A long, largely hydrophobic surface edged with polar and charged groups poses a chemical problem: a binder has to cover the greasy side chains without stranding a charge or hydrogen-bonding group away from water. Here that surface belonged to a bromo domain-containing protein from Rotaria sp. Silwood2, and the binder was a 68-residue minibinder. All structures and verdicts on binding were computed, and none was checked by experiment.

Target sequence: MAWPFQKPVDIKDVPNYYSIIKDPMDLTTLKTKVMNSKFKTICDYIRDVNKIFNNCRQFNPINSTFSQCANVVDNYFRQLLENLMIKDYN

Starting binder: PKDIFKKRLEMIIDFLFELFEELEKSAKKKGGGDKDFLPDLNDDFVDKALKEITKAREEEADEEDDED

Predicted starting complex, target first:
Amino acid sequence: MAWPFQKPVDIKDVPNYYSIIKDPMDLTTLKTKVMNSKFKTICDYIRDVNKIFNNCRQFNPINSTFSQCANVVDNYFRQLLENLMIKDYN
Amino acid sequence: PKDIFKKRLEMIIDFLFELFEELEKSAKKKGGGDKDFLPDLNDDFVDKALKEITKAREEEADEEDDED
């Protein structure tokens, strides 16, 4: 079973995913965008990260493993972001 | 200006990769049937990531003083 966070969801694995999720995002795509300087503001970056979590919760049931993982990682992402932003960008 | 912003964003992404990999390993160790491994990931993992990010920020400040 391929997890829907690290790489784009493969249509062969989940045929209906892209009919339901119109704004897909994953960590590999996100990293490539950062490396290519595609983000002009921190807000744009955060918006794309949030897509990873929100798409997962939209597609999967609320008590599924994937939705619960999205909630856990979302919480840790916000903690990391606050530490970065408060100290350097306040 | 330097790409301090870019480096920090990459570090967060790398941490999220590691976090998802650890969650995936935990699910497989429990046989993949039940989901009770969530959401109490040990704080040592998060604390390590925060220390690495903080250390990188301190190293970036030293580079602005231009030692090498």

The binder's first helix lay along target Trp3, Leu27, Val34 and Tyr45, and its second along target Val72, Tyr76 and Leu80. Below, mutated residues are the binder's, and the partners they touched are the target's.

The first candidate, Leu23→Ile, altered a first-helix residue resting on Trp3 and Cys69. The mutation was predicted to be affinity-neutral and was set aside. Isoleucine kept both partners, suggesting that either branching pattern fitted.

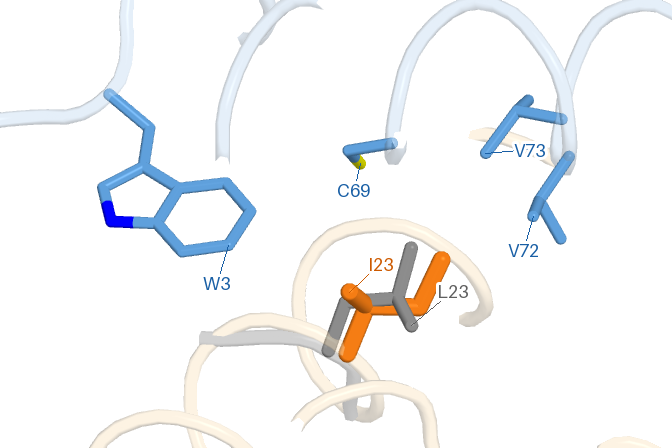
Leu23→Ile near target Trp3 and Cys69, with the old side chain gray, the new one orange and target residues blue. Only one of the repeated predictions is pictured each time, with dashes for its possible hydrogen bonds; the text goes by what most predictions agree on, which may be fewer bonds.

Phe17→His replaced a first-helix ring lying against Gln6, Leu27 and Thr28. Carrying it, the binder was unchanged in modelled binding, so the starting design stayed. Histidine touched only Gln6, implying that the other contacts contributed little.

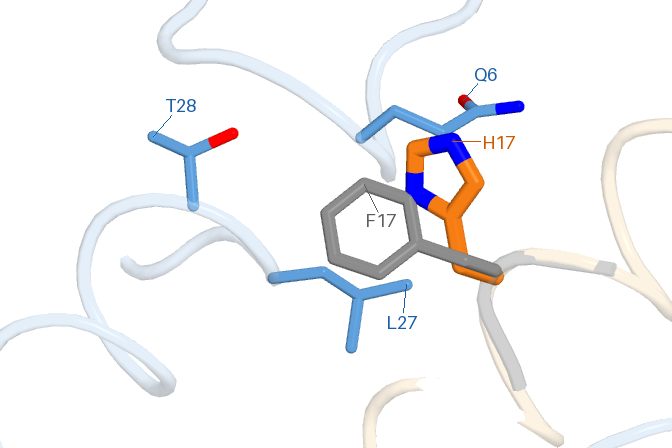
Phe17→His beside target Gln6, Leu27 and Thr28.

Phe20→Ile + Leu23→Asp changed a first-helix ring nestled among target Trp3, Phe5, Gln6, Leu27, Phe53 and Val73, and the leucine on Trp3 and Cys69. Put simply, the pair was expected to make the binder stick less tightly, and was dropped. No reliable pose emerged. A smaller side chain and a carboxylate in hydrophobic surroundings were both plausible causes.

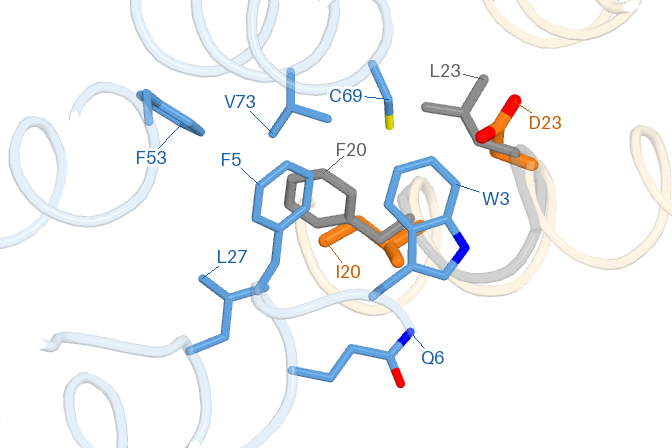
Phe20→Ile + Leu23→Asp among target Trp3, Phe5, Phe53 and Cys69.

Asn42→Ala changed a second-helix residue with no consistent partner. It was computed to be affinity-enhancing and was carried forward. Alanine only grazed Val72 and Tyr76, while binder Arg8 gained a hydrogen bond to the target's Leu84 backbone and binder Phe37 left Thr65 and Cys69. The benefit may have been indirect, perhaps through alanine's preference for helices.

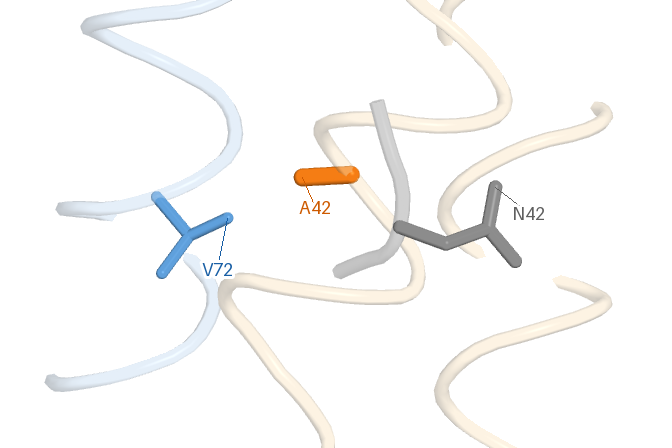
Asn42→Ala near target Val72, with the old binder laid onto the new pose.

Phe20→Thr + Arg57→Thr removed the ring beside Phe53 and a second-helix salt bridge to Asp88. With both, the binder matched the best design so far in predicted binding, and neither was kept. Thr20 touched target Phe5 and Val73 and hydrogen-bonded to Gln6, possibly offsetting lost packing. Thr57 found no lasting partner.

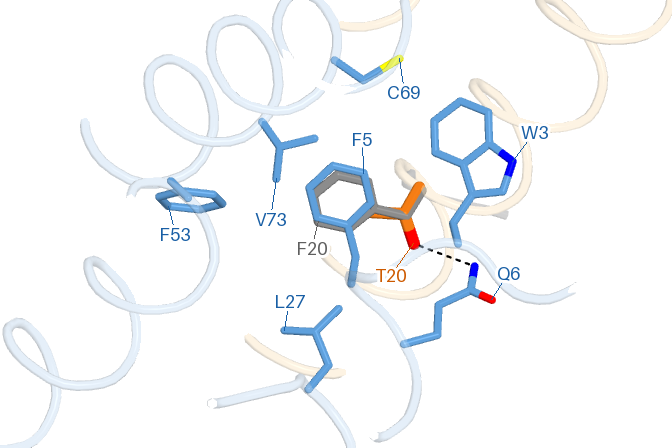
Phe20→Thr among target Phe5, Gln6, Phe53 and Val73.

Glu24→Asn + Ala27→Pro + Leu38→Met altered two first-helix residues on Trp3, the glutamate also bonding to Gln6, and a second-helix leucine on Gln68 and Cys69. The trio loosened the modelled grip and was discarded. Asn24 hydrogen-bonded to Trp3 and Met38 reached Val72, but binder positions 23 and 27 lost Trp3. Proline may have distorted the helix, though its effect was not isolated.

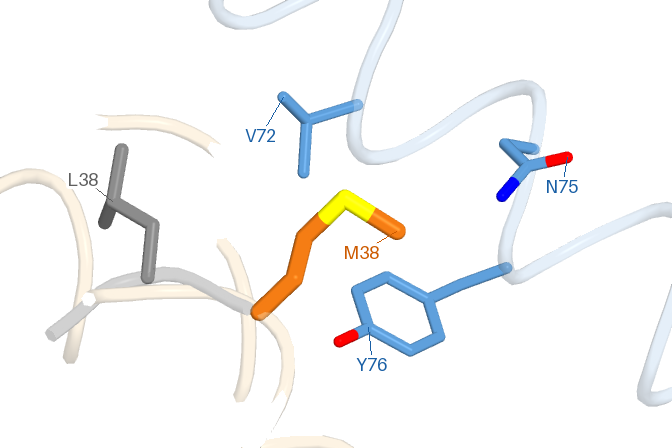
Leu38→Met near target Val72, Asn75 and Tyr76, with the old binder laid onto the new pose.

Phe17→Leu exchanged the ring on Gln6 and Leu27 for an aliphatic group. The prediction was affinity-neutral, and phenylalanine stayed. Leucine held the same partners, so aromaticity seemed unnecessary here.

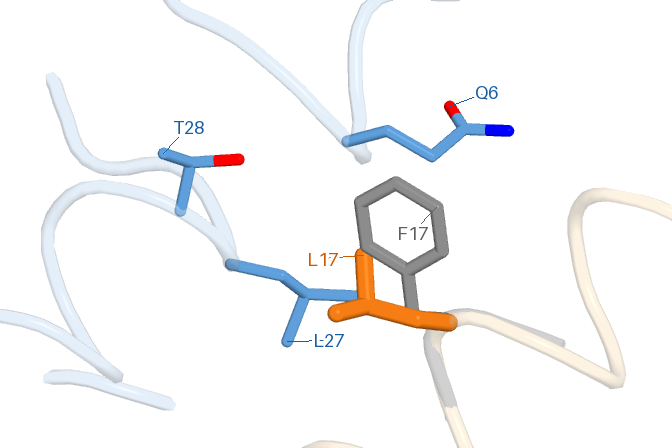
Phe17→Leu beside target Gln6, Leu27 and Thr28.

Leu38→Met, on its own, replaced the leucine against Gln68 and Cys69. Carrying it, the binder improved in predicted binding, and methionine was retained. It kept both partners and added Val72, probably because its flexible, unbranched chain reached farther. The earlier trio's loss therefore seemed to involve its other mutations.

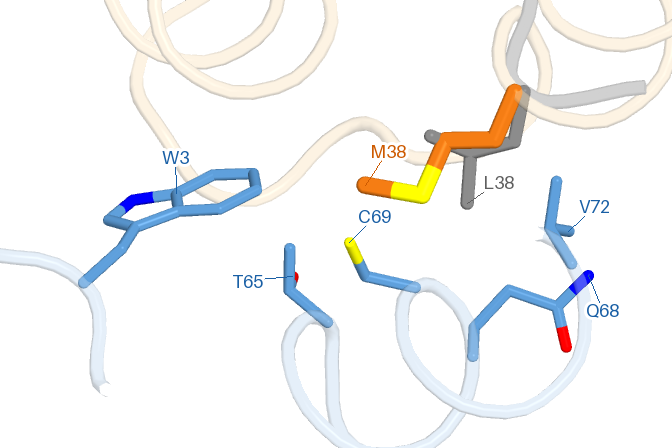
Leu38→Met against target Gln68, Cys69 and Val72.

Phe5→Met changed the binder's first-helix ring on Thr41 and Ile42. This candidate was expected to stick just as before and was not adopted. Methionine merely brushed Tyr89, suggesting that the ring's packing was dispensable.

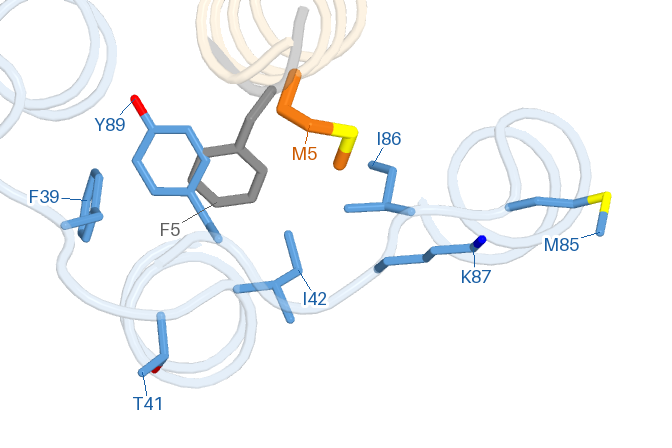
Binder Phe5→Met near target Thr41, Ile42 and Tyr89.

Phe15→Ile + Ala42→Ile altered a first-helix ring on Tyr76 and Leu80 and the alanine skimming Val72 and Tyr76. The pair was computed to be affinity-reducing and was rejected. Ile15 kept only Leu80, Ile42 met Val72, and binder Leu16 also lost Tyr76. Uncovering that tyrosine was a plausible cost.

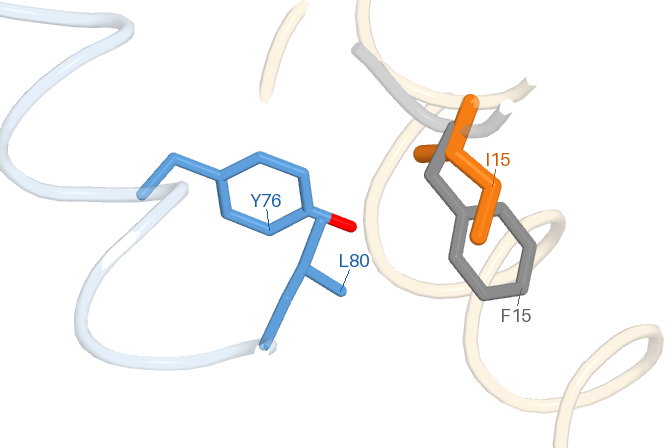
Phe15→Ile beside target Tyr76 and Leu80.

Phe20→Val + Met38→Gln changed the ring in the hollow around Phe53 and the methionine spanning Gln68, Cys69 and Val72. With these, the binder was impaired in modelled binding, and neither was kept. Valine fell short of Leu27, Phe53 and Cys69, and glutamine made no stable contact. Lost hydrophobic packing at either position could have been responsible.

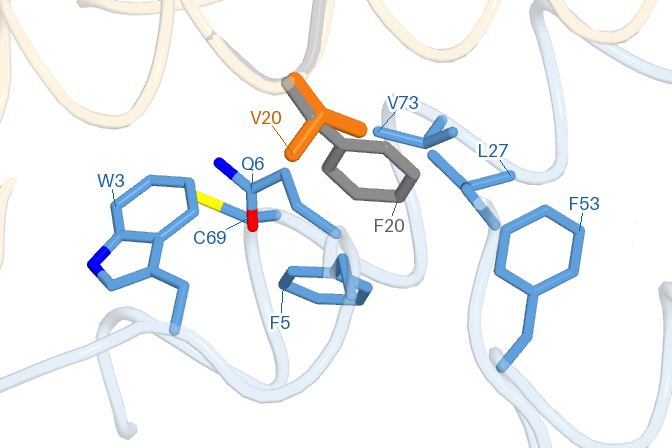
Phe20→Val among target Phe5, Leu27, Phe53 and Val73.

Glu10→Leu + Val46→Leu replaced a first-helix glutamate on Val34 and a second-helix valine on Tyr76. Put simply, the pair was predicted to make the binder stick more tightly, and both went forward. Leu10 added Met35 and Leu46 added Gln79. Better nonpolar coverage was the likely reason, though the credit could not be divided.

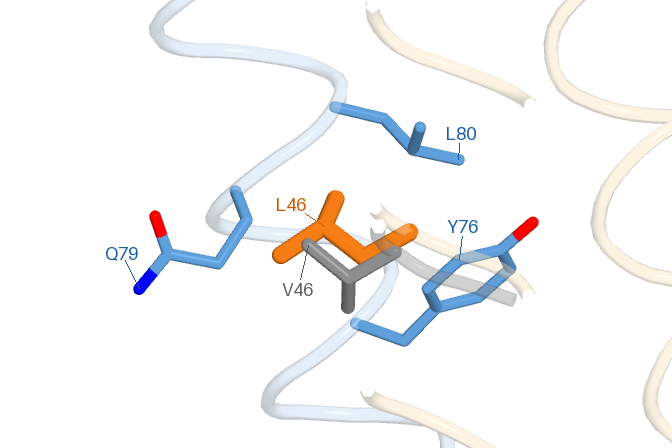
Val46→Leu against target Tyr76, Gln79 and Leu80.

Pro1→Ser + Ile12→Leu + Phe17→Ile changed the free terminus, a first-helix residue on Phe77 and Leu84, and the ring on Gln6 and Leu27. The set was modelled as affinity-enhancing and was adopted. Ser1 remained free, Leu12 lay against Tyr45, Leu80 and Leu84, and Ile17 kept Leu27 while gaining a backbone hydrogen bond with Gln6. Together they may have seated the helix better.

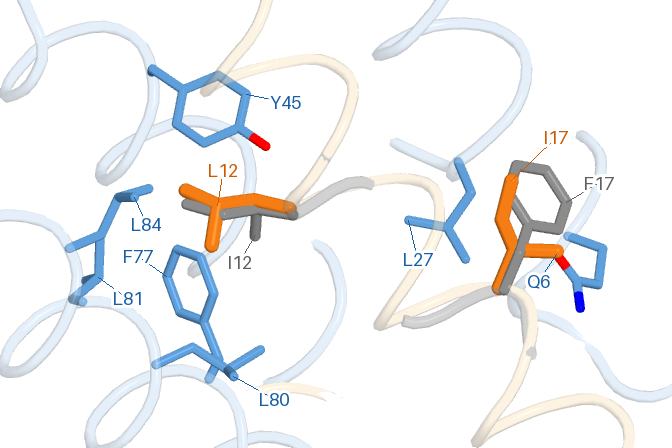
Ile12→Leu + Phe17→Ile with target Gln6, Leu27, Tyr45, Leu80 and Leu84.

Phe20→Met + Gly33→His + Phe45→Met altered the ring by Phe53, a loop glycine grazing Thr65 and a second-helix ring on Tyr76. Carrying them, the binder was severely impaired in predicted binding, and all were dropped. Met20 kept its predecessor's partners except Cys69, whereas His33 and Met45 had no steady ones. Lost Tyr76 packing or reduced loop flexibility may have contributed.

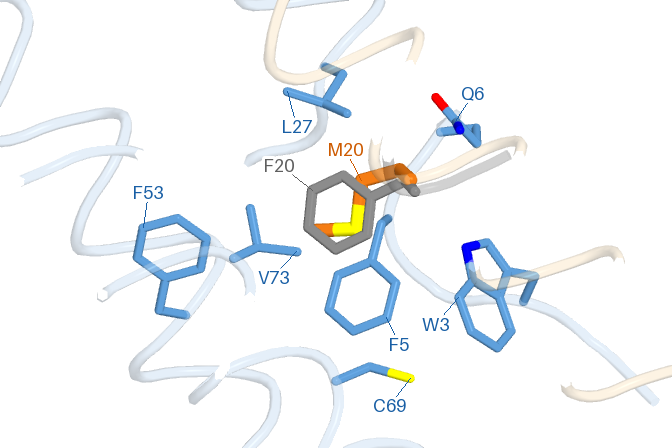
Phe20→Met among target Phe5, Leu27, Phe53 and Val73.

Ile4→Arg + Ile13→Thr changed two first-helix residues, one brushing Tyr89, the other set against Leu30, Lys31, Val34 and Tyr45. The pair tightened the computed hold on the target and was kept. Arg4 had no regular partner, while Thr13 retained Leu30 and Lys31 and made side-chain and backbone hydrogen bonds with Tyr45. Pairing with the tyrosine hydroxyl plausibly helped, although neither mutation was tried alone.

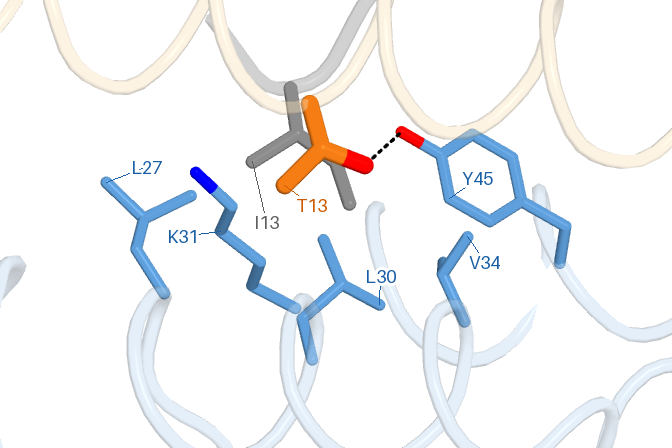
Ile13→Thr beside target Leu30, Lys31 and Tyr45.

Ala27→Ser added a hydroxyl to a residue resting on Trp3. It was predicted to be affinity-neutral, and alanine stayed. Serine preserved the contact, apparently being small enough to fit.

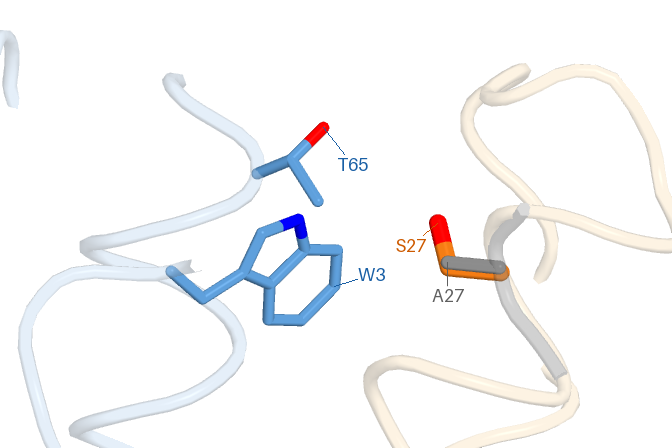
Ala27→Ser near target Trp3 and Thr65.

Leu9→Ala + Glu24→Lys + Lys35→Glu changed a first-helix leucine on Val34, Phe39 and Tyr45, the glutamate on Trp3, and a loop lysine that touched Gln68 and hydrogen-bonded to the Asn63 backbone. Modelled binding fell below that of the best design so far, which stood. Ala9 lost Phe39, Lys24 stayed on Trp3, and Glu35 bonded to Thr65 instead of Asn63. Thinner packing or either charge reversal might have explained the decline.

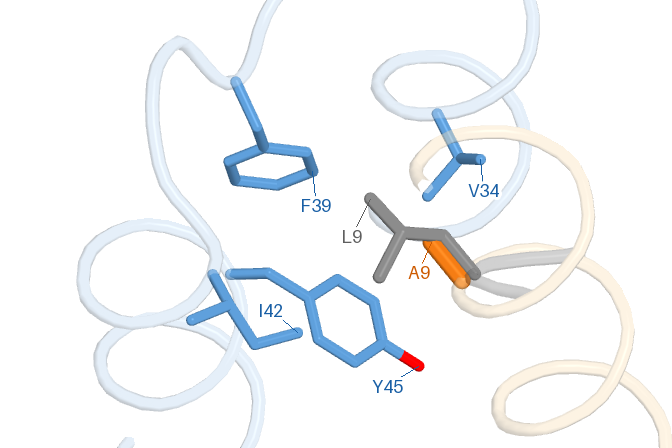
Leu9→Ala among target Val34, Phe39 and Tyr45.

Glu24→Leu + Ala49→Leu replaced the glutamate on Trp3 and a second-helix alanine lightly touching Tyr76 and Leu80. The binder was expected to stick far less tightly, and the pair was discarded. Leu24 only skimmed Ala2, Leu49 found no firm contact, and binder Ala27 and Phe15 lost Trp3 and Tyr76, respectively. The leucines may have unsettled how the helices sat.

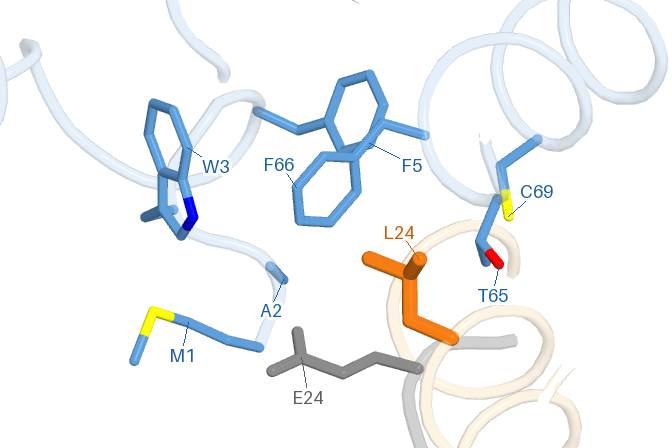
Glu24→Leu near target Ala2 and Trp3.

Lys35→Glu + Arg57→Leu changed the lysine on Asn63 and Gln68 and an arginine that, despite lying close to Lys87, bonded to Asn83 and paired with Asp88. The computed effect was affinity-reducing, and neither was retained. Leu57 settled on Leu80 and Leu84, but Glu35 disengaged and binder Met38 lost Trp3 and Val72. Because Arg57 had earlier been replaced without net cost, the loop mutation was a reasonable but unproven suspect.

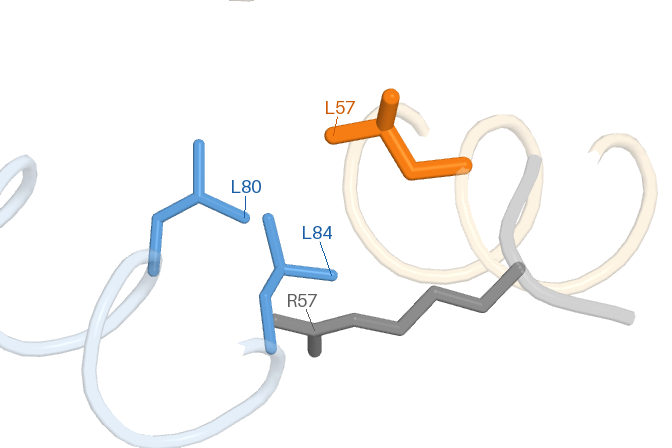
Arg57→Leu beside target Leu80 and Leu84, with the old binder laid onto the new pose.

The best design overall combined Pro1→Ser + Ile4→Arg + Glu10→Leu + Ile12→Leu + Ile13→Thr + Phe17→Ile + Leu38→Met + Asn42→Ala + Val46→Leu. Its interface was confidently modelled, and its predicted binding was far better than the starting binder's.

Final binder: SKDRFKKRLLMLTDFLIELFEELEKSAKKKGGGDKDFMPDLADDFLDKALKEITKAREEEADEEDDED

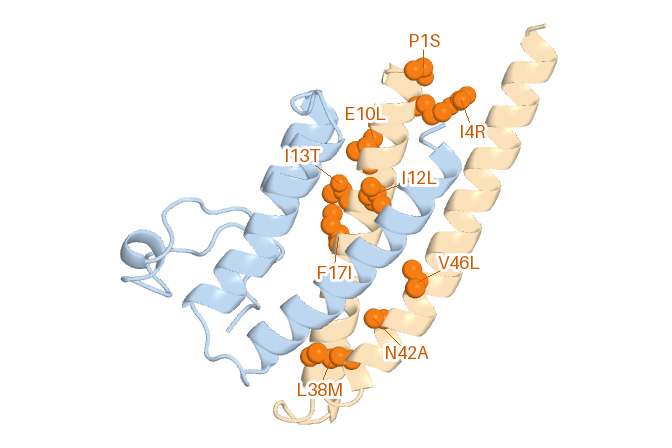
The final complex, with the target pale blue, the binder pale orange and side chains that differ from the start as orange spheres.

For this target, the predictions favored a hydrophobic first-helix face of Leu9, Leu10, Leu12, Leu16, Leu19 and Phe20, with binder Phe15, Phe45 and Leu46 around target Tyr76. The clearest single preferences were methionine at binder position 38, reaching target Val72, and alanine at 42. Polar side chains suited places with a partner: binder Thr13 with target Tyr45, Asp14 with target Lys31, Lys35 with the target's Asn63 backbone, and Arg57 with target Asp88. Binder positions 5 and 17 did not appear to need a ring.

The predictions disfavored combinations that stripped rings from target Tyr76, replaced binder Glu24, made binder position 23 or 35 acidic, put proline at 27, or added bulky hydrophobic groups at 42 or 49. Phenylalanine remained the safest choice at binder position 20, although threonine was tolerated in one pairing. All these cautions came from candidates with several mutations, so they applied most firmly to the combinations tried.